Shaping a minibinder for a Clostridiaceae polyketide cyclase family protein

The starting design is a 77-residue minibinder with three helices. Helix 1 and the following loop lie against the target's strands and neighboring helices, helix 2 meets the edge of the site, and helix 3 runs along a helical surface. The target is a Clostridiaceae protein of the polyketide cyclase / dehydrase and lipid transport family. All structures and binding outcomes here are computed, not measured.

Target sequence: MEQGILIYKNIHEVYSVVEDNLRKALKLKGPLLHQESIYHMPSLKGERKVRQVITEVEENRLLSFVSFLGQDQVKTTYSFRDEGDGFTYVRLKEEATSDSMLRKYNYLLFSLPVLSSGAKKKLQRKLQSLKQMLEGEKK

Starting binder sequence: MSEEEMEELEEDIFALAFIMFPPGTGPYSPETQKRWLRKLGALAKKLAAEGKSPEEIMMEVMILLGQLMAEAEEEAQ

Predicted complex (target, then binder):
């Protein structure tokens, strides 16, 4: 699932903010590539450990991390394109791989558009929040 | 439904949540995610007690999750 947004700020500024947000979210310091963190995700029976790994770092172009939960993975990718005039196009992509849930229920996921609509709007809100932070709107 | 079948279903529900809102960067708070997981689990237990199959239960769980996400996005606008 992928969404994009145009941000009226230069690519260095946009990339720097996304990088800082990722450091804060994953509680990382220093060079990001290959760093790992553990997130304790609430479950029905307590908490589960999710391992998160920075897999791609290309300054002003690409930031990716993978979240692991057992045999399930989600890769999150931010990509950046200079649009000229000091503007930046940001794409946010989430790619899921699951050996258990998706193999059993993949046909339901394609049959229930309410889920894909929700995932799209979630990504749109993440991008809109980034835009507001960078452009200085206070709503 | 056997205990093993219920455990497997609960694992699948958690995997669904992980795929739909993986942790880290938002937009849903940990409190919201926990509340949603409790609602999904309660629905699953209710339908299991009614004799529904794991497939029927997962379909209803996916519908409820989609509705919860849609409501959250409407409130954000």

Each mutant is built on the running best, initially the starting design, and compared with it. Replacements are always in the binder.

What does F14→V/P23→M/Q67→V do? Binder F14 rests on target M41, S43, R48 and L69, P23 meets target Y39, M41, V50 and Q52, and Q67 grazes target V114.

Prediction: Binding is about unchanged. V14 shifts to target S43 and L44, while M23 loses target V50 but keeps the backbone hydrogen bond to Q52. Gains and losses may cancel.

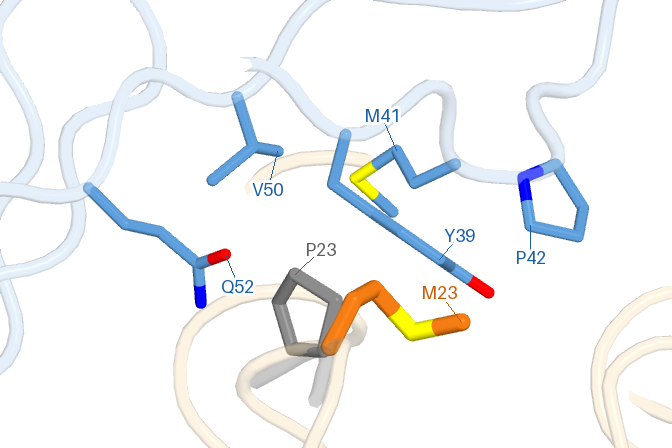
P23→M near target Y39, M41, V50 and Q52, with the old side chain gray, the new one orange and target residues blue. The close-ups each come from a single predicted structure, whose polar contacts are dashed; the text goes by what most predictions agree on, which may be fewer bonds.

How does A15→W/F21→L/M58→I fare? Binder A15 sits against target M101, F21 brushes target M41 and K122, and M58 lies on target Y105.

Prediction: This mutant is predicted to impair binding. W15 reaches target L69, G70 and D72, but binder F18 loses target F68 and Q73. The bulky indole may crowd the nearby phenyl ring, though its effect is not isolated.

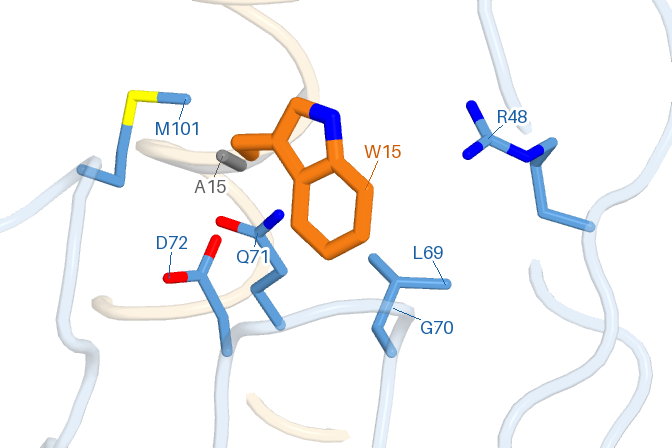
A15→W beside target L69, G70, D72 and M101.

What follows from E10→G/F18→S? Binder E10 touches target L44 and forms a salt bridge with target K45. Binder F18 nests among target M41, V50, S67, F68, L69, D72, Q73 and V74.

Prediction: The pair is predicted to impair binding severely, and no reliable bound arrangement emerges. Serine probably cannot fill the ring's pocket, while glycine removes a charge pair and may loosen helix 1.

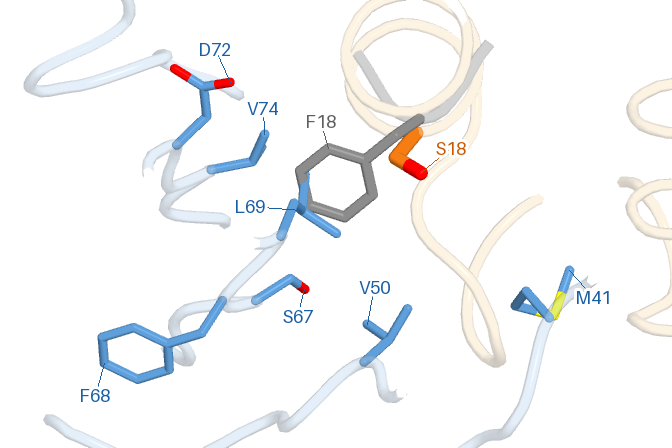
F18→S among target M41, V50, L69 and V74.

Does K34→R/A76→K make a difference? Binder K34 in helix 2 leans on target P42, and A76 at the end of helix 3 meets target R125.

Prediction: Little change in binding is expected. R34 still rests on target P42, and K76 only skims target R125 and S129. Arginine likely does the same job as lysine, both being long and positive.

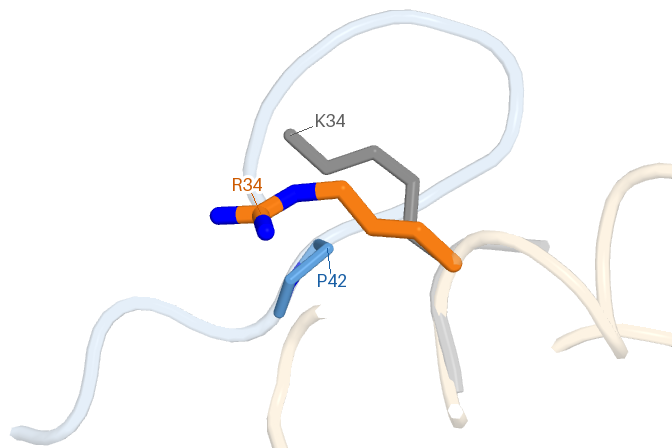
K34→R next to target P42.

What about A15→S/F21→L? Binder A15 contacts target M101, while F21 in the loop lies at the fringe of target M41 and K122.

Prediction: These replacements are predicted to improve binding, and both enter the running best. S15 keeps target M101 and adds a hydrogen bond to target D72, while L21 stays marginal. A small hydroxyl plausibly suits this spot better than tryptophan, although L21 may also contribute.

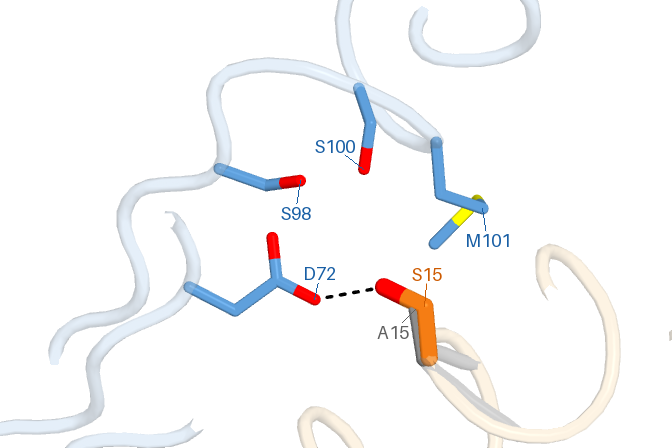
A15→S with target D72, S98, S100 and M101.

What happens with F14→V/Q33→K? Binder F14 covers target M41, S43, R48 and L69, and Q33 has only a glancing contact with target M41.

Prediction: Binding is predicted to improve, so both are carried forward. V14 and binder I13 now meet target L44, and binder L37 gains target P42. K33 has no lasting contact. The smaller valine may let this target loop settle closer, but it brought no net gain earlier with different partners, so the credit is uncertain.

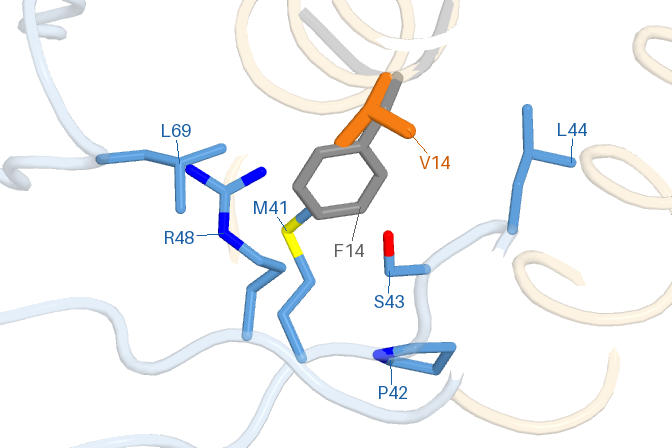
F14→V near target M41, S43, L44, R48 and L69.

How does the design respond to I19→F/L37→K/R38→K? Binder I19 lies against target A96 and L102, L37 spans target P42, S43 and L44, and R38 grazes that same leucine.

Prediction: The combination is predicted to impair binding greatly, leaving the binder's placement uncertain. Phenylalanine may be too large for the space at 19, and lysine puts a charge where leucine supplied nonpolar contact.

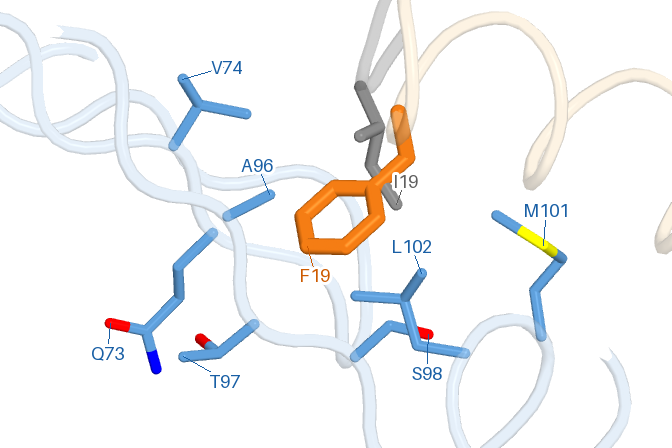
I19→F, overlaid on the earlier design's pose, near target V74, A96, M101 and L102.

What is the effect of I13→M/F18→Y? Binder I13 touches target L44, and F18 occupies the pocket that includes target M41, V50, S67 and V74.

Prediction: A large loss of binding is predicted, with no dependable model of the complex. Tyrosine adds only a hydroxyl, but a snug, largely nonpolar pocket may have neither room nor a partner for it. M13 could share the blame.

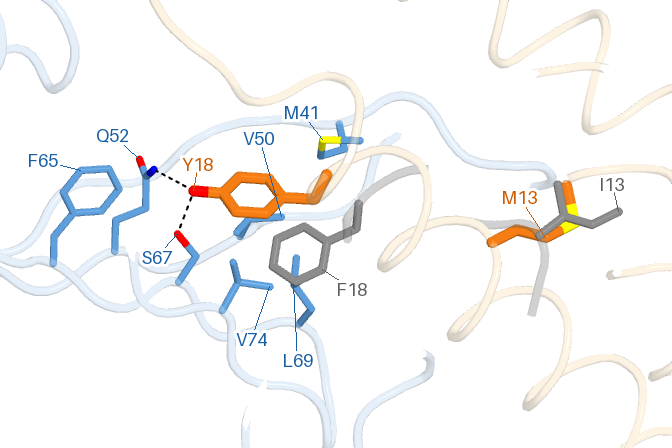
F18→Y and I13→M, with target M41, V50, Q52, F65, S67 and V74.

Where does L65→A/E73→P lead? In helix 3, binder L65 contacts target L115, while E73 lies along target K121 and pairs with the charge of target R125.

Prediction: This pair is predicted to impair binding. Both new residues make only faint contact, the salt bridge disappears, and binder A76 loses target R125. Proline, lacking a backbone NH, may also disturb the end of the helix.

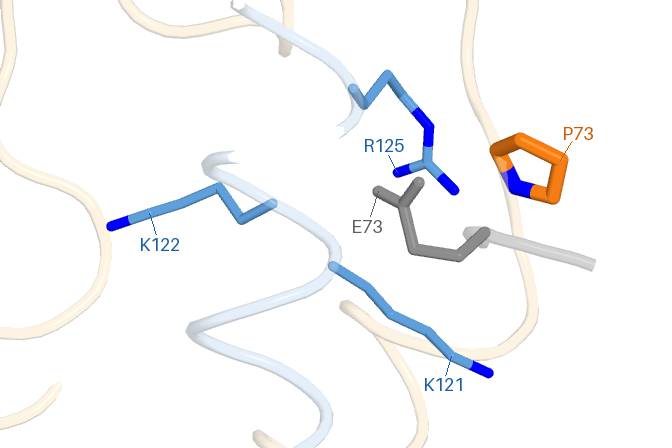
E73→P beside target K121, K122 and R125.

What comes of K34→M/G41→L? In helix 2, binder K34 rests on target P42, and G41 is just within reach of target L44.

Prediction: The replacements are predicted to impair binding. M34 meets target P42 and S43, and L41 engages target L44. However, binder I13 and V14 lose that leucine, and L37 loses target P42. The new contacts seem to displace more useful ones.

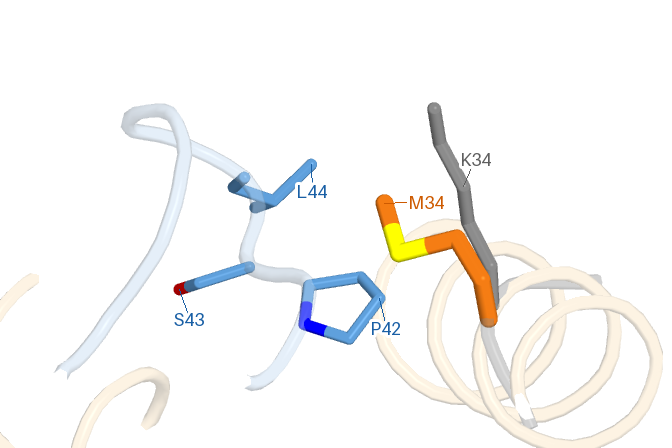
K34→M near target P42, S43 and L44.

How does the loop take P22→G/G24→P/P27→I? Binder P22 sits on target V74 and E94, G24 skims target A25 and Q52, and P27 meets target K122 and R125.

Prediction: This set is predicted to impair binding. P24 gains target Y39 and Q52, and I27 reaches target K126, but G22 gives up the proline's contacts. Binder P23 also loses target Y39, V50 and its hydrogen bond to Q52. Moving prolines and glycines probably reshapes the loop.

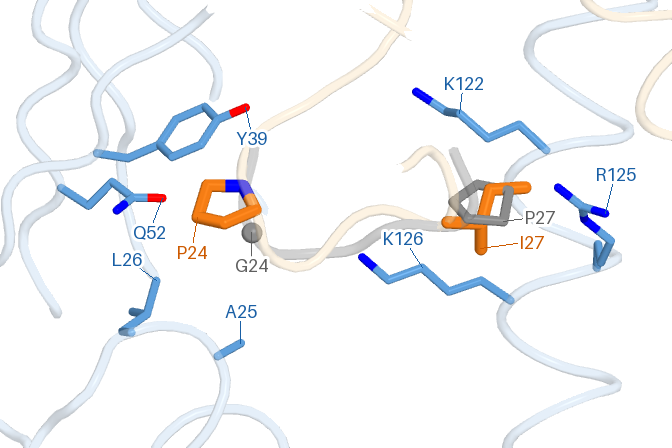
P27→I and G24→P with target Y39, Q52, K122, R125 and K126.

What does D12→M/P30→N/A70→L bring? Binder D12 touches target M101 and Y105 and forms a salt bridge with target K104. P30 brushes target Y39 and P42, and A70 has no consistent partner.

Prediction: The mutant is predicted to improve binding and becomes the running best. M12 lies on target M101, L102 and Y105, N30 hydrogen-bonds to target Y39, and L70 covers target V114, S117, G118 and K121. Gains on all three helices appear to outweigh the lost salt bridges from binder D12 and E8 to target K104, though no single replacement can be credited.

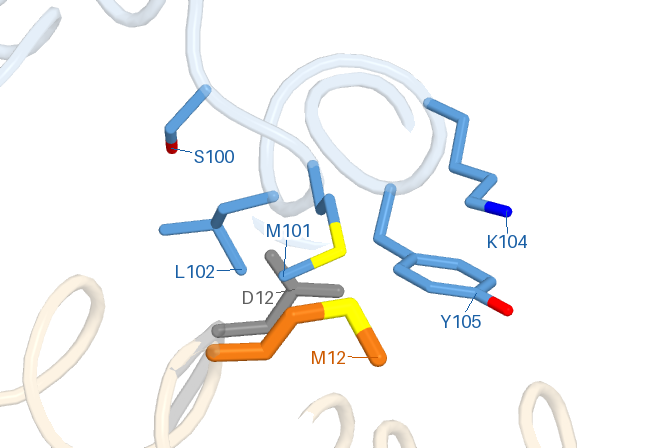
D12→M against target M101, L102, K104 and Y105.

Does L16→M/M58→I matter? Binder L16 contacts target L102, and M58 contacts target Y105.

Prediction: Binding is expected to stay about level. Each new side chain keeps its predecessor's partner, suggesting that these sites accept more than one nonpolar shape.

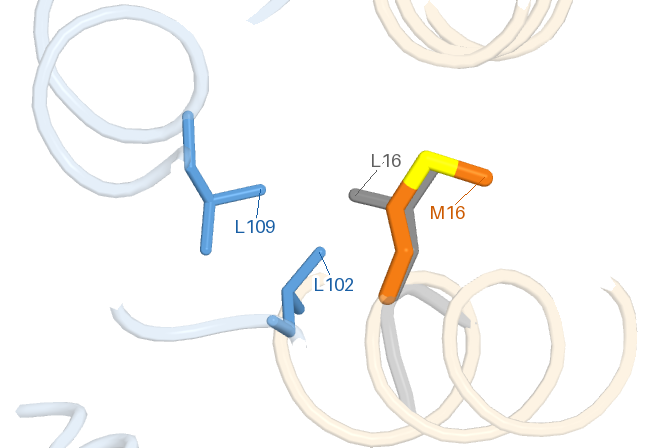
L16→M near target L102 and L109.

What results from K34→W/L37→T? Binder K34 meets target P42, and L37 lies across target P42, S43 and L44.

Prediction: Together they are predicted to impair binding sharply, and the binder cannot be placed with confidence. Tryptophan may crowd the target surface, or threonine may be too short and polar to stand in for leucine.

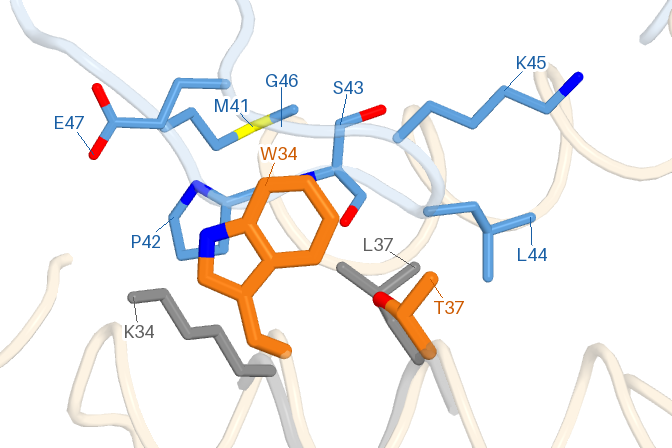
K34→W and L37→T, overlaid on the earlier design's pose, beside target P42, S43 and L44.

How does F18→V/M62→G/L65→V turn out? Binder F18 fills its pocket on the target's strands, M62 lies among target L108, L109, L112 and L115, and L65 also touches target L115.

Prediction: This mutant is predicted to impair binding heavily. V18 retains only target M41 and L69, and G62 scarcely reaches the leucines, although V65 keeps target L115. Lost nonpolar bulk at two separate patches is the likely cause.

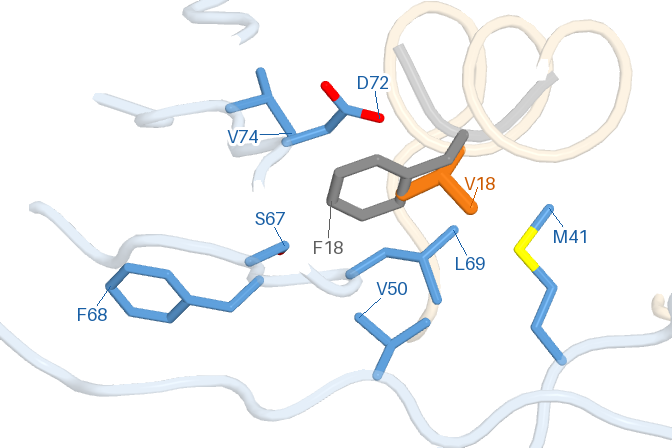
F18→V among target M41, V50, S67, L69 and V74.

What changes with V61→A/L70→E? Binder V61 makes no regular target contact, while L70 rests on target V114, S117, G118 and K121.

Prediction: Binding comes out much the same. E70 loses target V114 but forms a hydrogen bond to target S117 and a salt bridge with target K121. Polar contacts apparently compensate for nonpolar ones here.

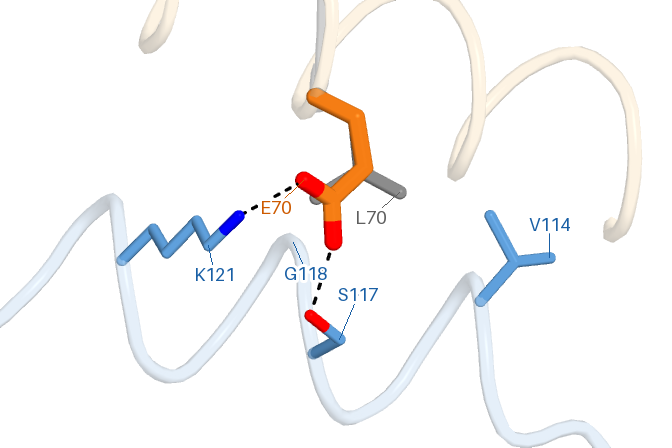
L70→E beside target V114, S117, G118 and K121.

What is expected of V14→T/G66→L/E73→Q? Binder V14 meets target S43 and L44, and G66 lightly contacts target V114 and L115. E73 touches target K121 and forms the salt bridge with target R125.

Prediction: The trio is predicted to impair binding greatly. T14 loses target L44, and Q73 loses the salt bridge. L66 presses on target V114 and L115, while binder M20 and M62 both lose that leucine. A side chain in place of glycine may wedge helix 3 away, compounding the other losses.

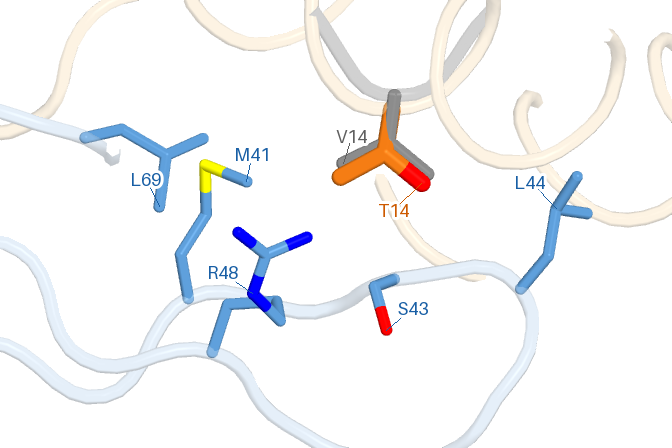
V14→T near target S43, L44 and R48.

How does I19→V/P54→Q compare? Binder I19 now contacts target D72 and A96, and P54 grazes target Y105.

Prediction: No clear shift in binding is predicted. V19 keeps both partners and adds target V74 and L102, while Q54 remains peripheral. A smaller branched residue seems to fit, but the contacts do not explain the lack of gain.

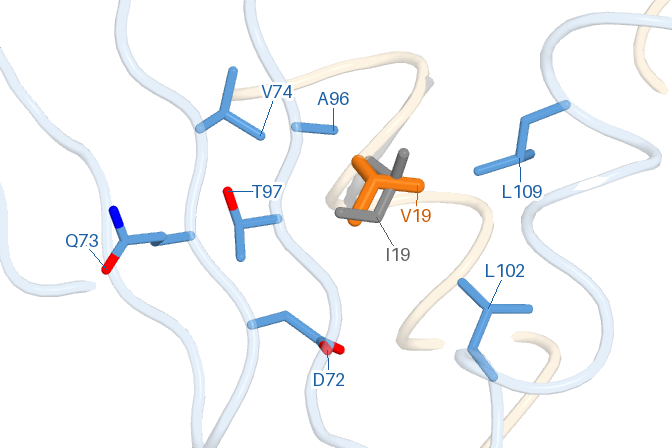
I19→V with target D72, V74, A96 and L102.

What does V14→E/P23→G do? Binder V14 rests on target S43 and L44. P23 lies on target Y39 and V50, with a backbone hydrogen bond to target Q52.

Prediction: Modelled binding holds roughly steady. E14 forms a salt bridge with target R48 and a hydrogen bond to the backbone of target L44. Binder E10 and E11 lose their salt bridges, however, and G23 keeps little contact, so the trade appears even.

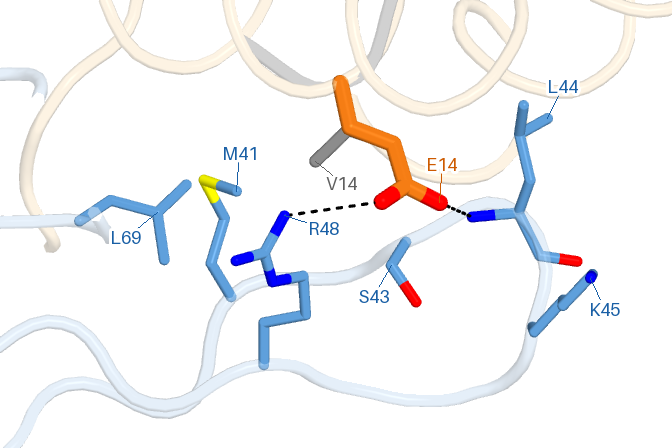
V14→E beside target S43, L44, K45 and R48.

The best design overall carries D12→M/F14→V/A15→S/F21→L/P30→N/Q33→K/A70→L and is predicted to bind far better than the start.

Final binder sequence: MSEEEMEELEEMIVSLAFIMLPPGTGPYSNETKKRWLRKLGALAKKLAAEGKSPEEIMMEVMILLGQLMLEAEEEAQ

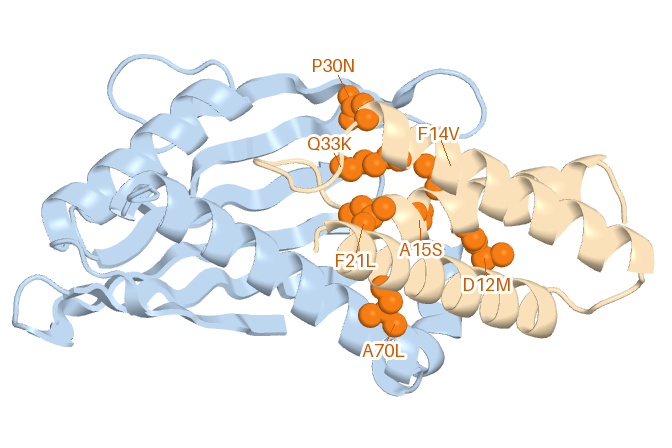
The whole final complex, with the target pale blue, the binder pale orange and side chains that differ from the start as orange spheres.

Against this target, the predictions favor phenylalanine at binder position 18, in the pocket around target M41, V50, L69 and V74. Every mutant that replaces it fares far worse, although each carries other replacements too. They also favor medium-sized nonpolar side chains elsewhere on the binder: isoleucine or valine at 19, leucine at 37 against target P42 to L44, and M62 and L65 on the leucine-rich patch around target L115.

Around that core, the favored design places binder S15 by target D72, N30 by target Y39, and E73 by target R125. It sets M12 on target M101, L102 and Y105, and keeps the loop's P22 and G24. Binder positions 14 and 70 appear more permissive, accepting either a nonpolar residue or a glutamate that finds a positive partner.

With the caution that replacements always come in groups, the predictions disfavor large side chains at binder positions 15, 19, 41 and 66, polar ones at 37, shrinking the nonpolar anchors, and removing the charge at 73. An added contact seems worthwhile only when the surrounding interface stays largely in place.